# Fitting a nanobody to a Paenibacillus helix-turn-helix protein

A tyrosine sits midway along a helical stretch of this target, with acidic residues just before it and hydrophobic ones just after. The target is a helix-turn-helix conjugative transposon-like domain-containing protein from Paenibacillus, possibly just one domain of it, and the binder is a nanobody.

Target sequence: MEKKVPQISLSEDEFIELLLLARQNNKEATLRLIQHFEDDILYLSKFINMPSEDAVQSIKLELLQLIKHGSYGCITSD

Starting nanobody: QVQLVETGGGLVQAGGSLRLSCVASGGTSSIDVTGWFRQAPGKERDFVAGIIVRFGFTYYQDSVKGRFTISRDNAKNTVYLQMNSLKPEDTAVYYCKAYLRSGGSSYETYEVWGRGTLVTVSS

Co-folded model of the target and the binder:
């Protein structure tokens, strides 16, 4: 059963600050970023052909790798 | 309401390439997540690739990793699927699906399917 909760709103400056902190191994910033995308991760997980919990975990691990090591050239316009 | 239209399907030889487009039109909703699915005759509709549109995060089914690339052009409200090194097993009707957020004060999401585009890969 899907649960709908309001997401924490981030400004572009706050988002960039969290990214910089997460790359410096700040665990709170990392959690805030994953939490920010929680609904997006959940919706994407429903697309994937595997058990729901496994899909969410797989997406979170790939997102964590992107946060820690990836390029942010994909950040959208406002 | 938002409508999705797929284009770019067709007939191609094995080893060839195609680029599919999923164009969103209508409404004022923001698209959060877009995915490509495919359905071969007599089979279930299967996930192929997805993208979190606002962040550009991509995720792929294992069978297409390294061959297919999902991407976006937010200025055109378009998500692409670049399909390289195509195999006969990739023959299917390809559909895009989007999850969207309602604008305004409502905290609602909804999903929309495109009508599909046929990709045929011959040996």
């Amino acid at each position: 059963m899907e649960k709908k909760v309001p997401q924490i709103s981030l400004s572009e400056d706050e988002f960039i600050e969290l990214l910089l902190l997460a790359r410096q191994n700040n665990k709170e910033a990392t959690l805030r970023l994953i939490q920010h995308f929680e609904d997006d991760i959940l919706y994407l997980s429903k697309f994937i052909n595997m058990p729901s919990e496994d899909a969410v975990q797989s997406i979170k691990l790939e997102l964590l790798q992107l946060i820690k090591h990836g390029s942010y050239g994909c950040i959208t316009s406002d | 309401q938002v409508q999705l239209v797929e284009t770019g399907g067709g007939l191609v030889q094995a080893g060839g390439s195609l680029r599919l487009s999923c164009v969103a039109s209508g409404g004022t909703s923001s698209i959060d997540v877009t995915g490509w699915f495919r359905q071969a005759p007599g089979k279930e509709r299967d996930f192929v690739a997805g993208i979190i549109v606002r962040f550009g995060f991509t995720y792929y089914q294992d069978s297409v990793k390294g061959r297919f690339t999902i991407s976006r052009d937010n200025a055109k409200n378009t998500v692409y699927l670049q399909m390289n090194s195509l195999k006969p097993e990739d023959t299917a009707v390809y559909y895009c699906k989007a999850y969207l957020r309602s604008g305004g004060s409502s905290y609602e999401t909804y999903e929309v399917w495109g009508r599909g585009t046929l990709v045929t890969v011959s040996s």

All structures and effects here come from computation, and none has been confirmed by experiment. Numbering is sequential along each chain, without an antibody scheme. Every mutation is in the nanobody, and each candidate is compared with the parent sequence, the best design so far.

## The helical face around target D40 and Y43

What happens with V33E and Y99F?

Prediction: computed binding goes down sharply. In the parent, V33 of CDR1 rests against target D40, Y43, L44 and F47, while Y99 of CDR3 lies against Y43 and F47. The candidate cannot be placed reliably. A glutamate beside D40 plausibly brings repulsion, though the lost tyrosine hydroxyl may also matter.

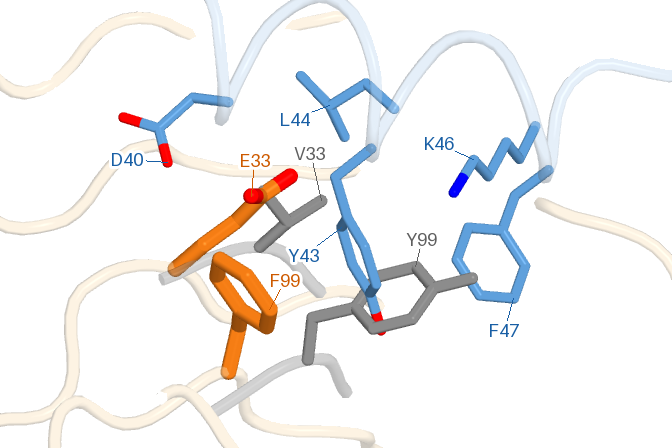
V33E and Y99F near target D40, Y43, L44 and F47, with old side chains gray, new ones orange and target residues blue. In every panel, a dashed line is a polar contact in that particular model; a bond that most other predictions lack is treated as absent in the text.

How do Y59G, R101Y, Y107F and T109S fare together?

Prediction: a large loss, with no dependable pose. Y59 in CDR2 normally covers target I48, I59 and E62 and hydrogen-bonds to S58, none of which a glycine can reproduce. R101 gives up salt bridges to target D39 and D40. The other two positions had little contact to lose.

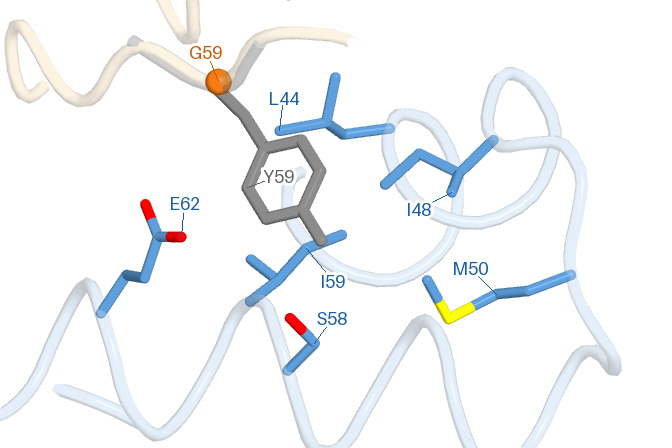
Y59G overlaid on the parent's pose, near target I48, S58, I59 and E62.

What about G50K, V53Y, G56A and R101H?

Prediction: affinity is essentially unchanged, and the parent stays. The binder shifts, K50 hydrogen-bonds to the backbone of target F47, and H101 only grazes Y43. Y53 and A56 make no lasting contact. The R101 salt bridges are gone, so they seem dispensable, or at least replaceable.

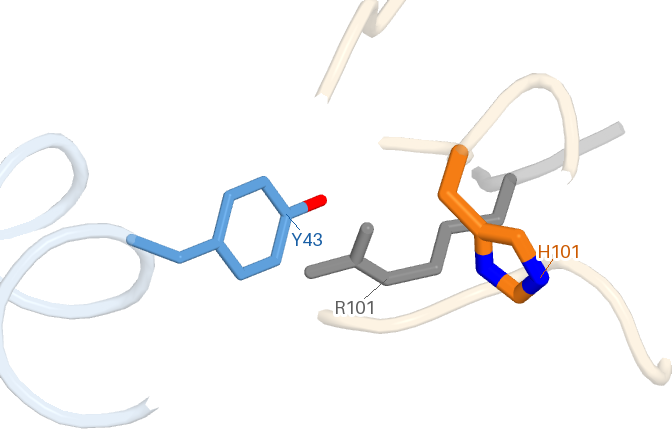
R101H near target Y43, with the old binder overlaid on the new pose.

What do D32K and Y107I do?

Prediction: a gain, making this the new parent. D32 held a negative charge close to target D40, whereas K32 forms salt bridges with D39 and D40. Turning repulsion into attraction is a likely contributor, but I107 also finds target I8. The pose moves as well, with binder R54 leaving its D40 salt bridge for the backbone of target L10 and S11.

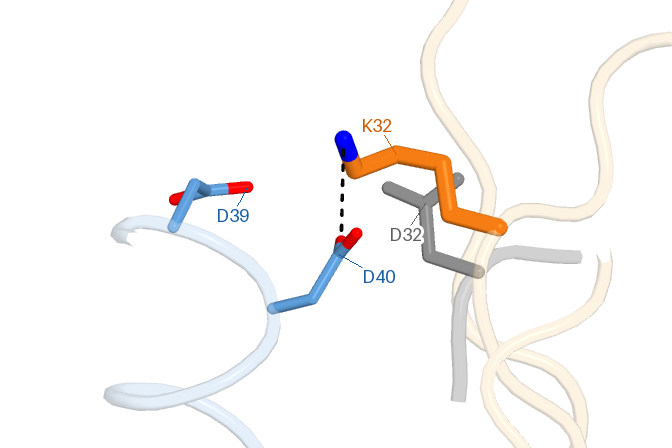
D32K beside target D39 and D40.

Where do G50I and K97F lead?

Prediction: affinity decreases steeply, and the complex becomes uncertain. K97 in CDR3 was hydrogen-bonded to target Y43, which phenylalanine cannot do. G50 only brushed target L44. A branched isoleucine might fit poorly there, although the earlier tolerance of lysine argues against size alone.

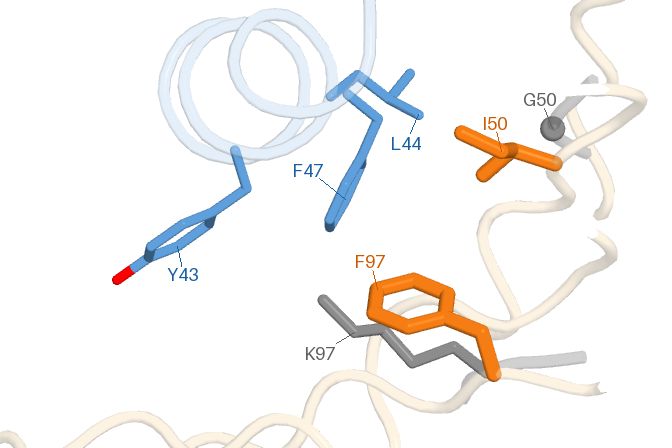
K97F and G50I near target Y43, L44 and F47.

## CDR2 and the hydrophobic patch

How does the interface respond to F55Y, G56F, F57M and E111V?

Prediction: a large loss, leaving no trustworthy pose. Binder F55 sits among target F15, L19, F37, L63 and L66, oily surroundings that may not suit a hydroxyl. F57 covers the neighboring I59, E62, L63 and L66, and G56 between them acquires a bulky ring. Valine also cannot keep E111's hydrogen bond to target Y43. Any of these could contribute.

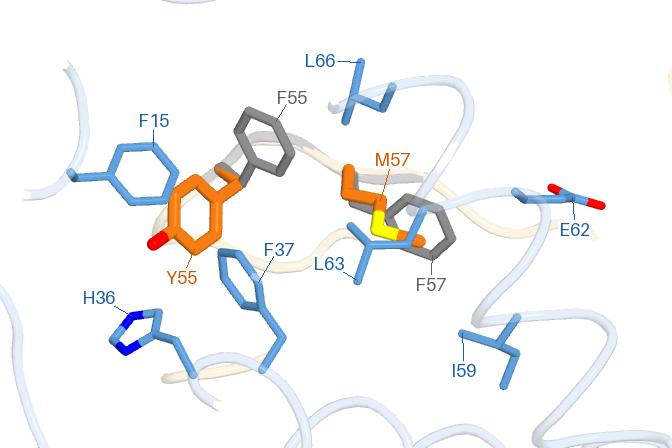
F55Y and F57M overlaid on the parent's pose, near target F15, F37, L63 and L66.

What follows from K32A, R54I, Y59W and R101D?

Prediction: computed binding drops a long way, and no placement is convincing. Alanine removes K32's salt bridges, while isoleucine cannot supply R54's salt bridge to target E12 or its side-chain hydrogen bonds. Y59 loses the hydroxyl that reached target S58, and R101, which lay against I8, turns acidic. Together they probably leave a poor match for an acidic surface.

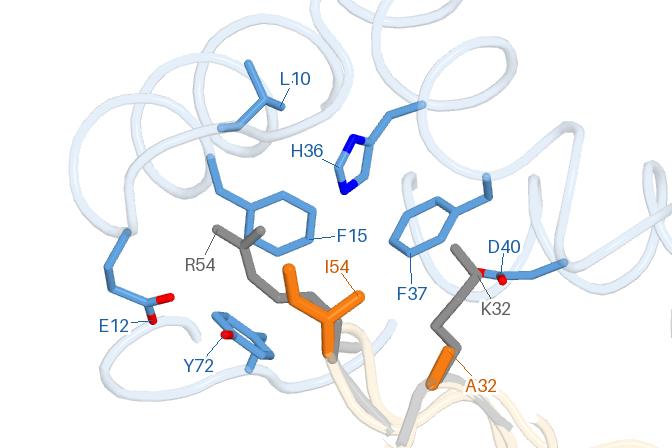
R54I and K32A overlaid on the parent's pose, near target L10, E12, F15 and D40.

And the pair V33L and R54D?

Prediction: affinity decreases greatly. D54 holds no stable contact, whereas arginine reached target L10, S11 and E12 and leaned on F15 and F37. L33 keeps Y43 but loses D40 and L44, and K32's salt bridges vanish as the binder moves. Reversing the charge near E12 is a plausible cause, though the longer leucine may share the blame.

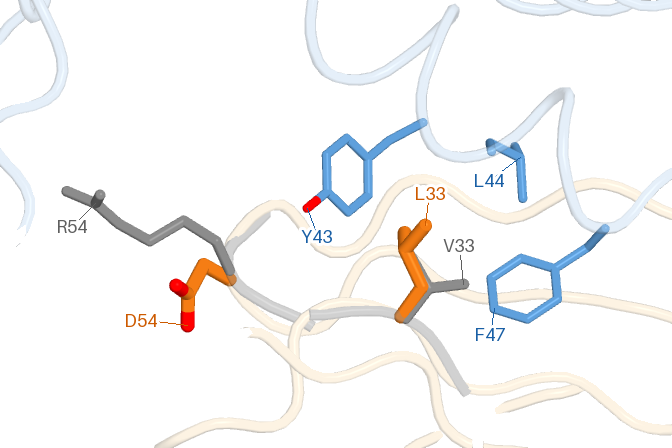
R54D and V33L with target Y43, L44 and F47, the old binder overlaid on the new pose.

What comes of F55I and Y99R?

Prediction: computed binding goes up, and both mutations enter the parent. I55 touches less than phenylalanine did, yet retains target F15, F37, L63 and L66. R99 replaces a hydrogen bond to target D39 with a salt bridge while still lying against Y43. The added positive charge suits that spot, but the two effects cannot be separated.

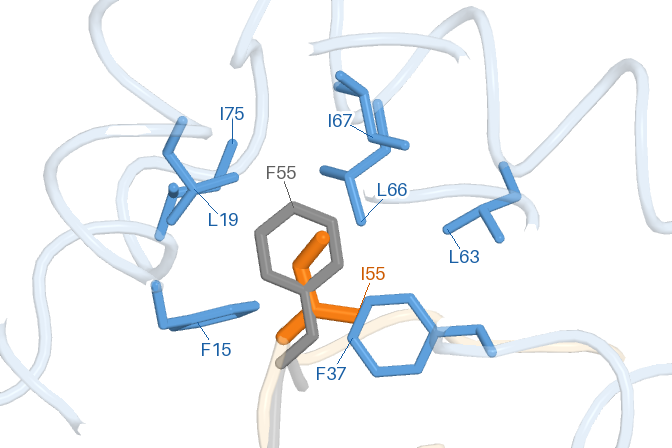
F55I among target F15, L19, F37, L63 and L66.

How do I55V and T58D compare with that parent?

Prediction: a loss. Valine, one carbon shorter, keeps target F37 and L66 but no longer reaches F15 or L63, suggesting it underfills the patch. T58 only skimmed target E62, and aspartate there adds negative charge without a lasting contact. K32's salt bridges also disappear.

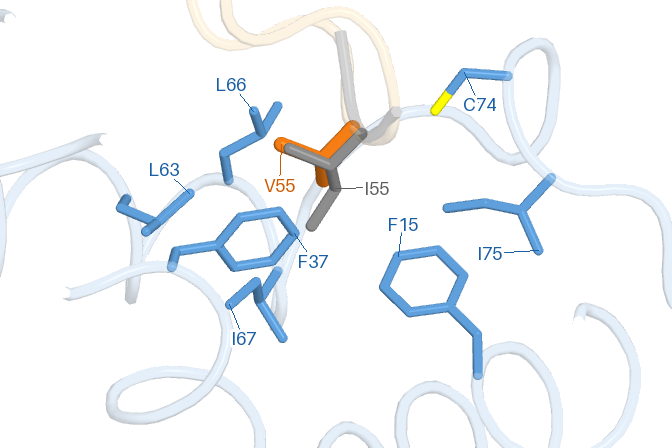
I55V near target F15, F37, L63 and L66.

What is the effect of G50A, R54A, I55F and F57M?

Prediction: computed binding goes down heavily. A54 touches target F15 and Y72 but lacks arginine's links to L10, E12 and H36. In the shifted pose, M57 loses target L44 and I59, and A50 still only grazes L44. F55 regains broad contact and featured in earlier parents, so it seems an unlikely main cause.

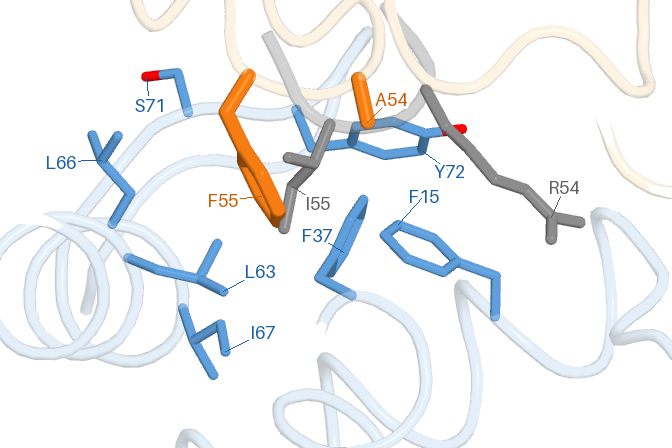
I55F and R54A near target F15, F37, L63, L66 and Y72.

What if R54A is paired with Y59R?

Prediction: a large loss. A54 retains only target F37. R59 trades the hydrogen bond to target S58 for a salt bridge with E62, but the binder shifts and K32 loses its own salt bridges. Every candidate lacking R54 has fared badly, which suggests an anchoring role, although it never changes alone.

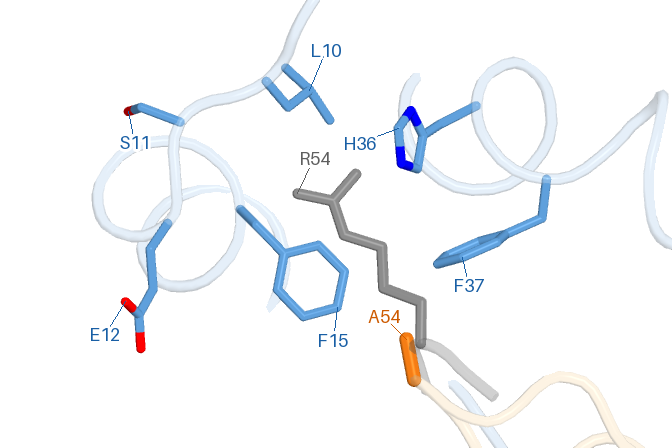
R54A near target L10, E12, F15, H36 and F37.

## Contacts along target D40 to Y43 and S58 to L66

What do K32R and E111Y bring?

Prediction: no appreciable change, so the parent is kept. R32 preserves the salt bridge to target D40 and reaches the H36 backbone in place of D39. Y111 stays against target Y43 without the hydrogen bond. Either positive residue appears workable at position 32.

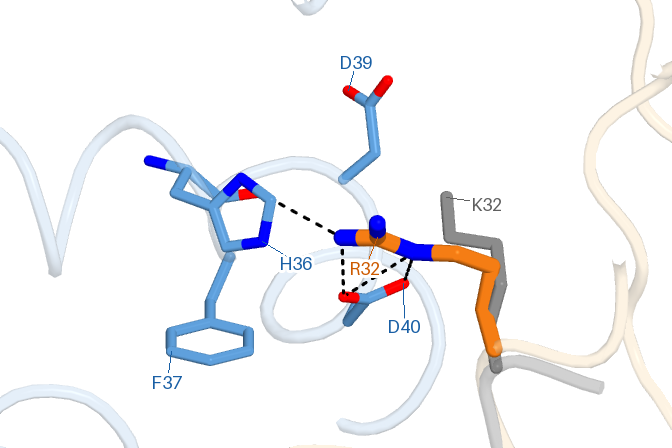
K32R near target H36, D39 and D40.

How about I55S and F57I?

Prediction: affinity decreases markedly. Small, polar S55 keeps only target F37, and I57 keeps only L63 from the stretch that phenylalanine covered. R54 also lets go of the target L10 backbone. Shrinking both side chains, and making one polar, probably leaves too much hydrophobic surface uncovered.

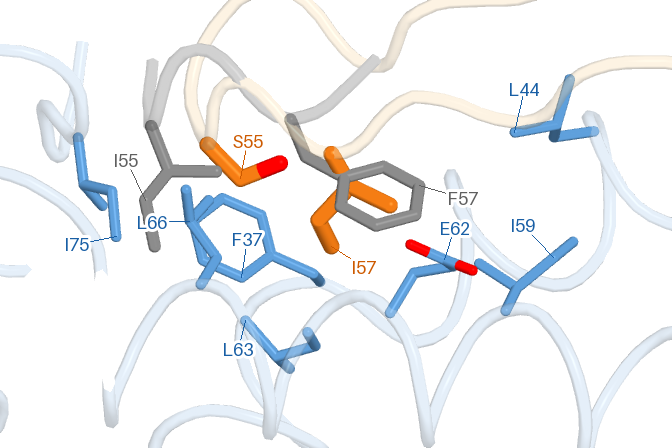
I55S and F57I near target F37, L44, I59, L63 and L66.

What happens under Y59F and E111G?

Prediction: computed binding goes down. F59 still lies against target I48, I59 and E62, but has no hydroxyl for S58. G111 abandons target Y43 altogether. The roughly neutral previous candidate also lacked both hydrogen bonds, so losing side-chain contact with Y43 may matter more.

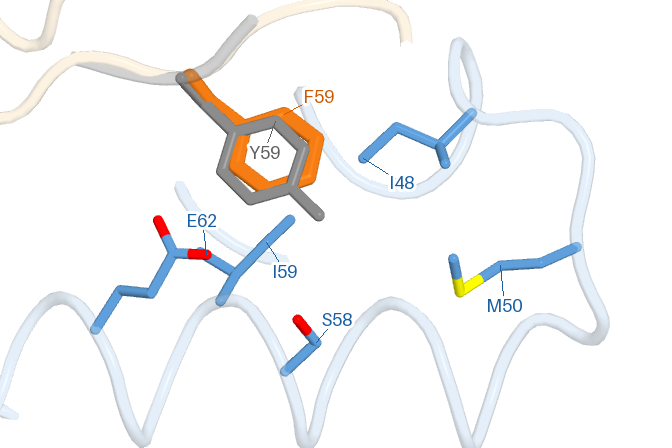
Y59F near target I48, S58, I59 and E62.

What results from I31V, F57V, G104Y and E111D?

Prediction: affinity increases, and this becomes the parent. D111 keeps both the hydrogen bond and the close contact with target Y43. V57 touches just target E62 and L63, while V31 and Y104 make no persistent contact. Elsewhere, binder I52 gains target I41 and I107 meets I8. These contacts do not clearly explain the gain, but they suggest position 57 needs no ring.

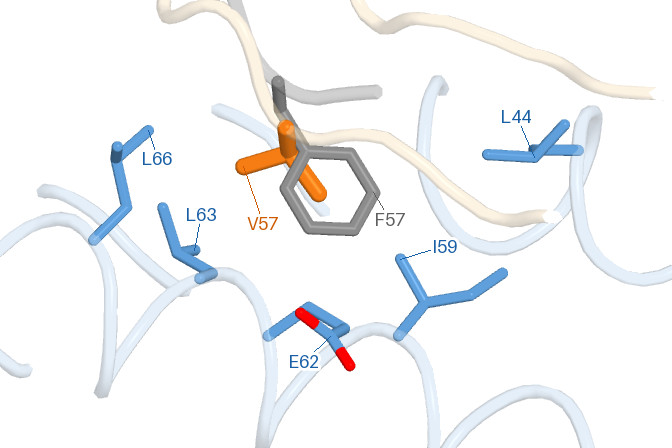
F57V near target L44, I59, E62, L63 and L66.

## The whole interface

That candidate is the best overall, with a confidently modelled interface and a large predicted gain over the start. It carries I31V, D32K, F55I, F57V, Y99R, G104Y, Y107I and E111D.

Final nanobody: QVQLVETGGGLVQAGGSLRLSCVASGGTSSVKVTGWFRQAPGKERDFVAGIIVRIGVTYYQDSVKGRFTISRDNAKNTVYLQMNSLKPEDTAVYYCKARLRSGYSSIETYDVWGRGTLVTVSS

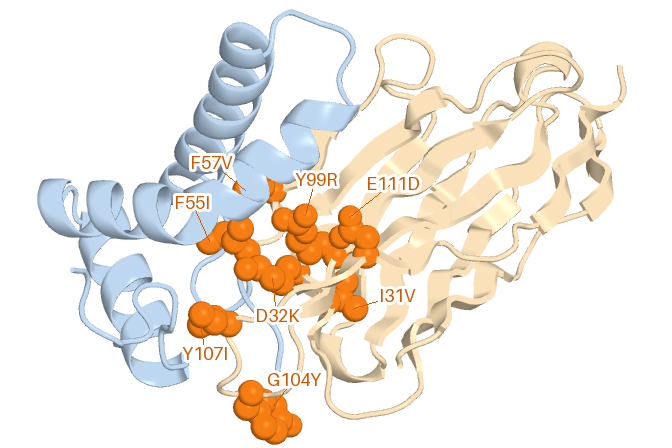
The final complex, target pale blue and binder pale orange, with side chains that differ from the start as orange spheres.

Because mutations always arrive in groups, the lessons for single positions are inferences. The predictions favor positive charge facing the target's acidic residues: lysine or arginine at binder position 32 for D40, and arginine at 54 for E12 and the L10 backbone. Arginine also suits position 99, though its D39 salt bridge is absent from the final model.

The patch around target F15, F37 and L63 favors a substantial hydrophobic residue at binder position 55, such as isoleucine, while valine can serve at 57. Target Y43 and its neighbors are best met by valine at 33, lysine at 97 and a side chain at 111 that stays in contact, such as aspartate. Tyrosine remains the preferred residue at 59, against target I48, and binder F37 and F47 rest on the target's own F47.

The predictions argue against acidic residues at binder positions 32, 33 and 54, a small or polar residue at 55, glycine at 111, and replacing R54 or Y59.